# Substitutions in an antibody Fv against limonene-1,2-epoxide hydrolase

The target is a bacterial limonene-1,2-epoxide hydrolase: MIEIKSPAVEQWFECWNSGNIEDLPIADDFTHTSPFGTIEGKKRYLEIVAKNKQDFLGNTLIVTKQITEGTHVCVQFEQSNKNTGLEMTVCEWYELEGDVIKSIRSFYNIGNAEITG

The starting Fv, numbered sequentially along each chain, is: VH: EVQLVQSGAEVKKPGASVKVSCKASGYTFTDYDMHWVRQAPGQGLEWIGGIDPEENSTVYRRKFQGRVTMTADTSTSTVYMELSSLRSEDTAVYYCARSDGNYELGVWGQGTLVTVSS VL: DVQVTQSPSSLSASVGDRVTITCRSSQSILNSYGNNDLSWYLHKPGKAPQLLIYEASKRASGVPDRFSGSGSGTDFTLTISSLQPEDFATYYCMQLILAFLTFGQGTKVEIK

All structures here are computed, and every statement about binding is a prediction drawn from them, not a measurement.

1. The first mutant carries heavy-chain T58K in CDR-H2. Thr58 pairs its backbone with that of target Glu40 and also hydrogen bonds to that residue through its side chain. The substitution is predicted to boost binding greatly and is carried forward. Lys58 keeps the backbone pairing and lies against Glu40, whose negative charge probably suits it. Contacts also shift elsewhere, including a new salt bridge from light-chain Asp37 to target Lys51, so the gain may not be wholly local.

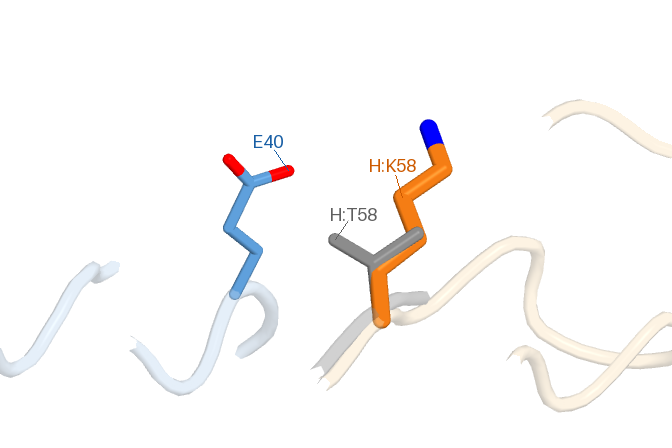
Heavy-chain T58K beside target Glu40, with the old side chain in gray, the new one in orange and the target in blue. These views use one predicted model apiece and draw its polar contacts as dashes; the description keeps to bonds found in a majority of the models.

2. Heavy-chain G101W places a large aromatic group in CDR-H3, where glycine has no consistent contact with the target. Relative to the best design so far, it is predicted to be neutral, and glycine stays. Trp101 only grazes target Lys51, which loses its salt bridge to light-chain Asp37. The ring apparently finds little surface to cover.

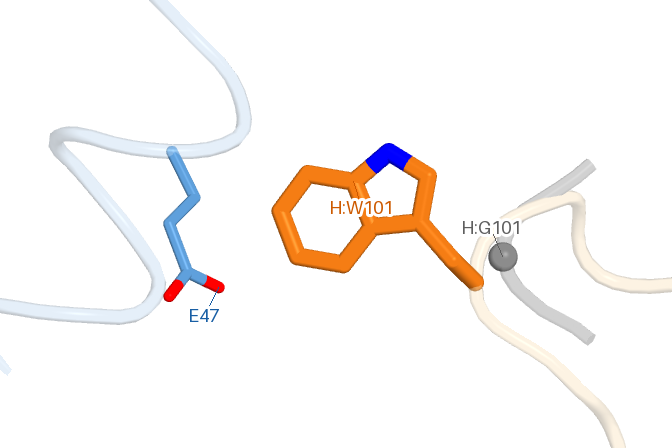
Heavy-chain G101W, shown with target Glu47.

3. In the best design so far, light-chain Tyr33 of CDR-L1 rests against target Asp55 and Thr84. The substitution Y33N is predicted to leave binding about the same and is not kept. Asn33 makes only a faint contact with target Gln54, while light-chain Leu30 settles against target Phe36. Either the tyrosine contributes little or this adjustment offsets its loss.

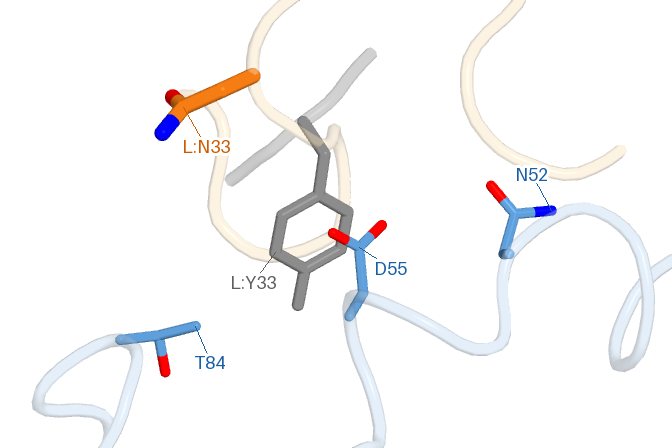
Light-chain Y33N with target Asn52, Asp55 and Thr84.

4. Heavy-chain E55I replaces a CDR-H2 glutamate that lies along target Lys43 and forms a salt bridge with it. This mutant is predicted to diminish binding, so Glu55 remains. Ile55 touches target Lys43 and Arg44 but can pair with neither charge. Nonpolar contact seems a poor exchange for a salt bridge on this basic stretch of helix.

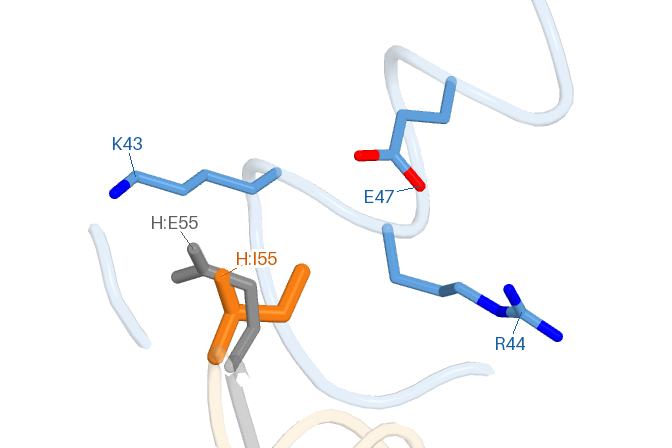
Heavy-chain E55I with target Lys43, Arg44 and Glu47.

5. Light-chain S32N alters a CDR-L1 serine that just reaches target Thr84. No appreciable change in binding is predicted, and serine is retained. Asn32 has no stable partner on the target, which suggests that its amide faces mostly solvent.

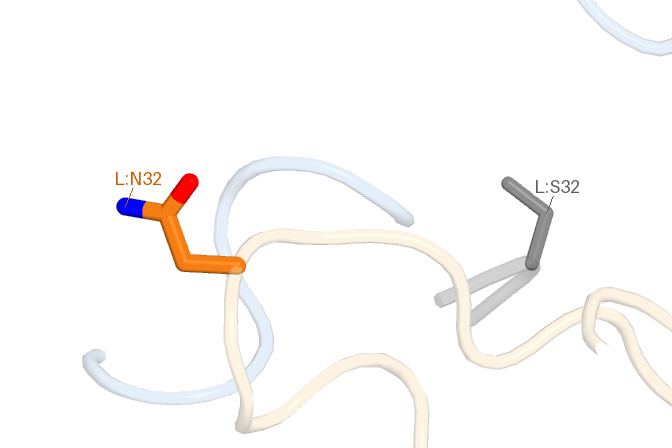
Light-chain S32N, with the earlier binder overlaid on the new pose and no target residue near enough to draw.

6. Heavy-chain G101E introduces a negative charge at the CDR-H3 glycine, which lacks a steady target contact. It is predicted to be neutral and is set aside. Glu101 forms a hydrogen bond, involving backbone, with target Lys51, but the salt bridge between that lysine and light-chain Asp37 disappears. As with tryptophan, a new contact with Lys51 may simply displace an existing one.

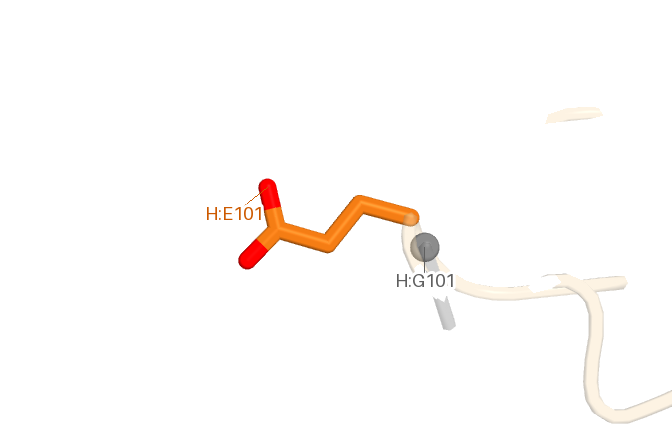
Heavy-chain G101E, with no target residue close enough to be drawn.

7. Light-chain Leu30 in CDR-L1 brushes target Phe36, and L30A trims its side chain to a methyl group. Predicted binding is essentially unchanged, so leucine stays. Ala30 makes no lasting contact, and a backbone hydrogen bond between light-chain Asp1 and target Glu114 is lost. Neither interaction appears to matter much.

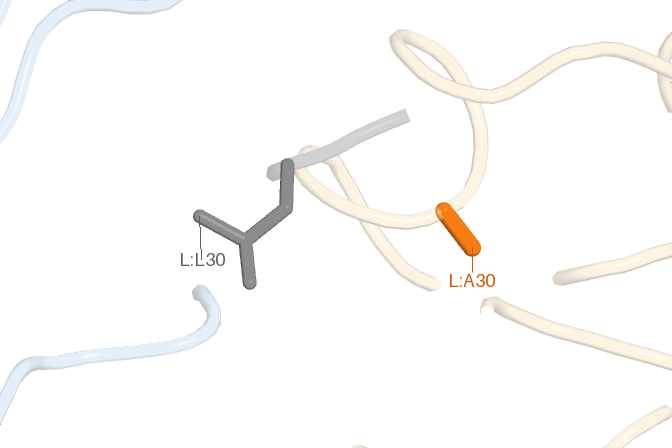
Light-chain L30A, with the earlier binder superimposed on the new pose and no target residue in drawing range.

8. Light-chain F100T puts a small polar side chain in CDR-L3, where the phenylalanine ring lies across target Phe36, Gly37 and Ile39. The substitution is predicted to be strongly deleterious and is rejected. The mutant cannot be placed reliably on the target, so its contacts are unknown. Threonine is probably too small to cover the nonpolar patch that the ring occupies.

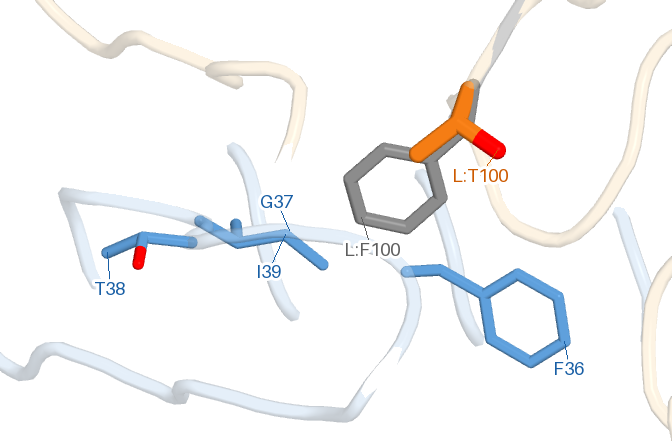
Light-chain F100T with target Phe36, Gly37, Thr38 and Ile39.

9. Light-chain N31R changes a CDR-L1 asparagine in marginal contact with target Asp55. The effect is predicted to be neutral, and the best design so far stands. Arg31 skims target Asp55 and Thr84 without forming a salt bridge. A nearby opposite charge apparently adds little when the groups do not pair.

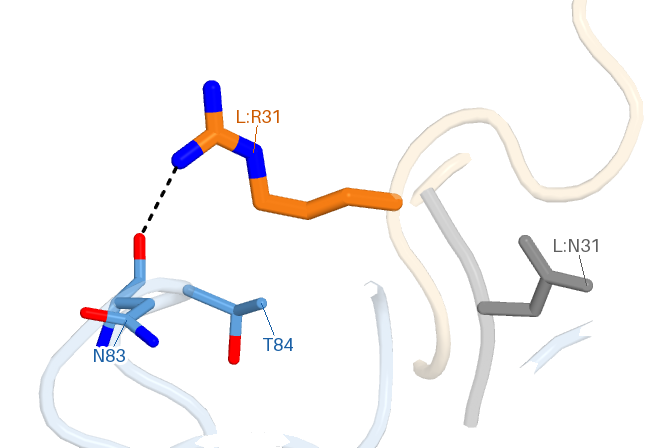
Light-chain N31R with target Asn83 and Thr84, the earlier binder overlaid on the new pose.

10. Light-chain L30V substitutes a shorter, branched side chain for the leucine that lightly contacts target Phe36. This mutant is predicted to bind about as well as the best design so far and is not adopted. Like alanine, valine has no steady contact here, supporting the view that this side chain is peripheral.

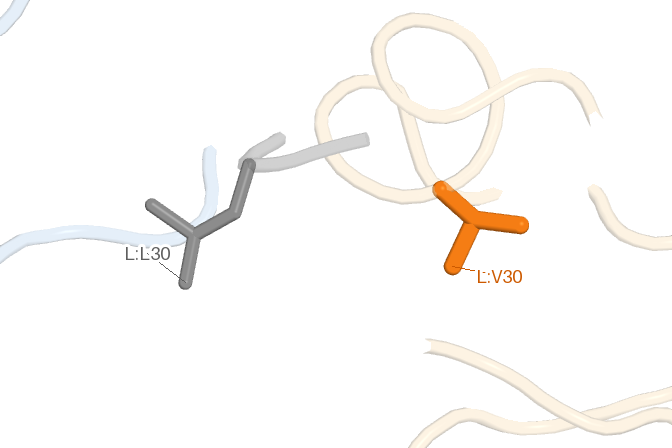
Light-chain L30V, with the earlier binder laid over the new pose and no target residue near enough to show.

11. Light-chain L96D places an acid in CDR-L3, where leucine grazes target Lys51. It is predicted to be neutral, and Leu96 is kept. Asp96 does form a salt bridge with Lys51, while the backbone bond from light-chain Asp1 to target Glu114 is lost. The lysine already pairs with light-chain Asp37, so a second acid may only just repay the cost of shedding its water.

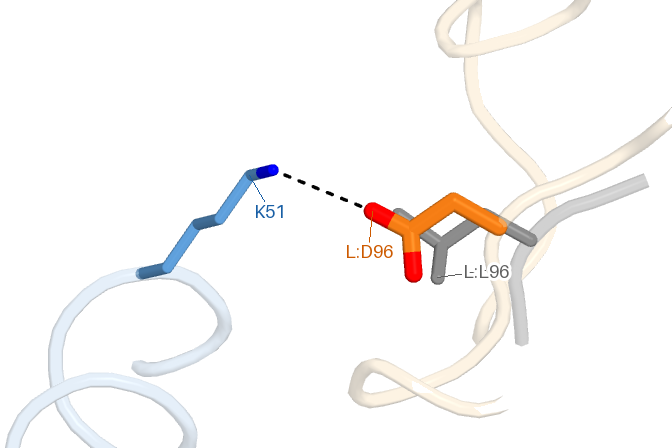
Light-chain L96D beside target Lys51.

12. Heavy-chain S57K lengthens and charges a CDR-H2 residue that sits against target Arg44. The substitution is predicted to diminish binding sharply and is discarded. No dependable model of the complex emerges, leaving the cause uncertain. A long, positive side chain plausibly meets both crowding and repulsion near target Lys43 and Arg44.

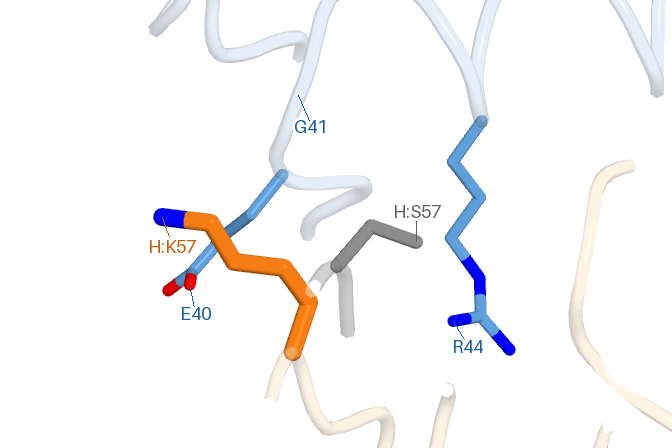
Heavy-chain S57K with target Glu40, Gly41 and Arg44.

13. Light-chain A99G removes the methyl group of a CDR-L3 alanine that contacts target Ile39 and Ile48. It is predicted to be highly beneficial and joins heavy-chain T58K in the best design so far. Gly99 itself scarcely reaches Ile48. Elsewhere, however, heavy-chain Gln65 now meets target Gly37, and light-chain Ile29 and Leu30 meet target Leu86 and Phe36, respectively. The smaller size or greater backbone freedom of glycine may let the surrounding surfaces fit more closely.

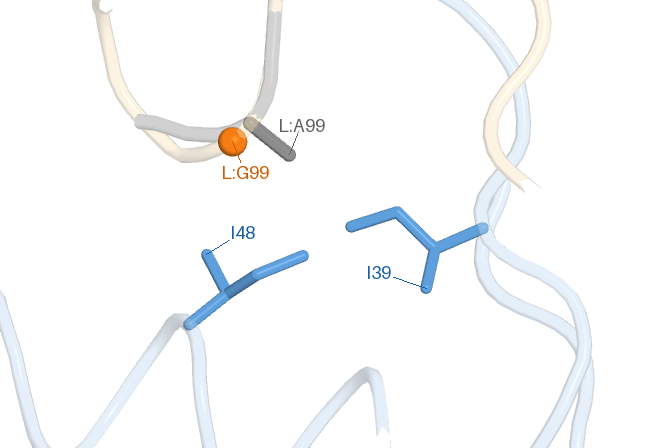
Light-chain A99G with target Ile39 and Ile48.

14. Light-chain S32F enlarges the CDR-L1 serine, which now rests against target Thr84. Binding is predicted to stay much as it is, and the substitution is not retained. Phe32 spreads over target Thr84, Gly85 and Leu86, while light-chain Ile29 trades target Leu86 for Tyr108. Since asparagine is also predicted to be neutral here, the position probably lies on a tolerant rim where added contact brings little net gain.

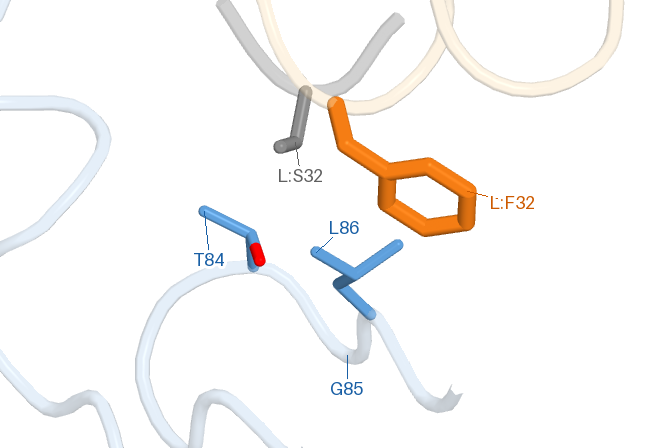
Light-chain S32F with target Thr84, Gly85 and Leu86.

15. Heavy-chain S57D puts a short acid in place of the serine that touches target Arg44. This substitution is predicted to boost binding and is carried forward. Asp57 contacts target Gly41 and Arg44 and hydrogen bonds to the Arg44 backbone. These residues lie around the start of a helix, where free backbone amides and basic side chains should welcome a carboxylate. The same environment would account for the opposite prediction with lysine.

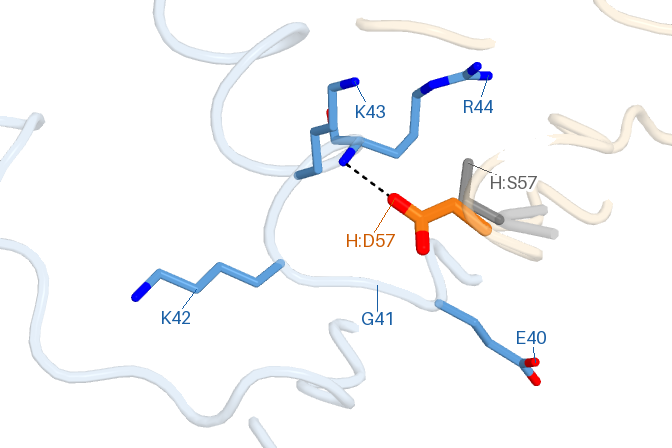
Heavy-chain S57D with target Glu40, Gly41, Lys42, Lys43 and Arg44.

16. Heavy-chain D52L replaces a CDR-H2 aspartate that forms a salt bridge with target Arg44 in the best design so far. The change is predicted to be deleterious, so Asp52 stays. Leu52 leans against target Lys43, and the salt bridge is gone. New hydrogen bonds, from heavy-chain Asp57 to the Lys43 backbone and from light-chain Ser32 to target Asp55, apparently do not make up for the lost charge pair.

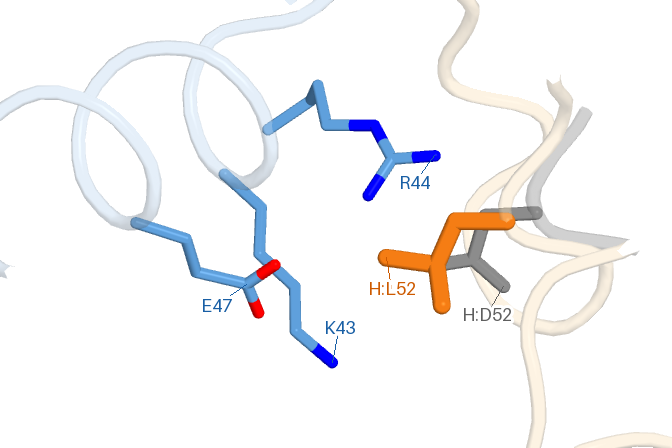
Heavy-chain D52L with target Lys43, Arg44 and Glu47.

The best design overall combines heavy-chain S57D/T58K with light-chain A99G. Its interface is modelled with confidence, and it is predicted to bind far better than the starting Fv. Its sequence is: VH: EVQLVQSGAEVKKPGASVKVSCKASGYTFTDYDMHWVRQAPGQGLEWIGGIDPEENDKVYRRKFQGRVTMTADTSTSTVYMELSSLRSEDTAVYYCARSDGNYELGVWGQGTLVTVSS VL: DVQVTQSPSSLSASVGDRVTITCRSSQSILNSYGNNDLSWYLHKPGKAPQLLIYEASKRASGVPDRFSGSGSGTDFTLTISSLQPEDFATYYCMQLILGFLTFGQGTKVEIK

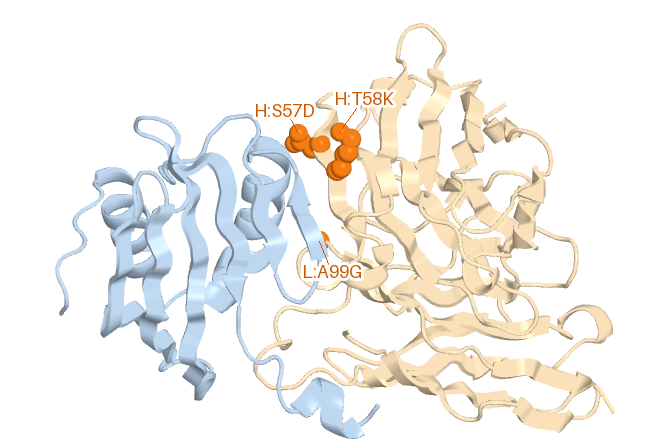
The final complex, with the target in pale blue, the binder in pale orange and the side chains that differ from the start as orange spheres.

Against this target, the predictions favor acidic side chains around the helix bearing Lys43 and Arg44. Heavy-chain Asp33 and Asp52 pair with target Arg44, heavy-chain Glu55 pairs with target Lys43, and heavy-chain Asp57 bonds to the helix backbone. At heavy-chain position 58, facing target Glu40, the preference turns to lysine, and this residue and heavy-chain Tyr60 form backbone hydrogen bonds with the target strand.

On the light chain, the predictions favor the large nonpolar ring of Phe100 over target Phe36 to Ile39, with glycine beside it at position 99. The substitutions tried at light-chain positions 30 to 33 and 96, and at heavy-chain position 101, make little predicted difference. The changes to avoid, by these predictions, are aliphatic replacements for the heavy-chain acids at 52 and 55, a long positive side chain at heavy-chain 57, and a small polar one at light-chain 100.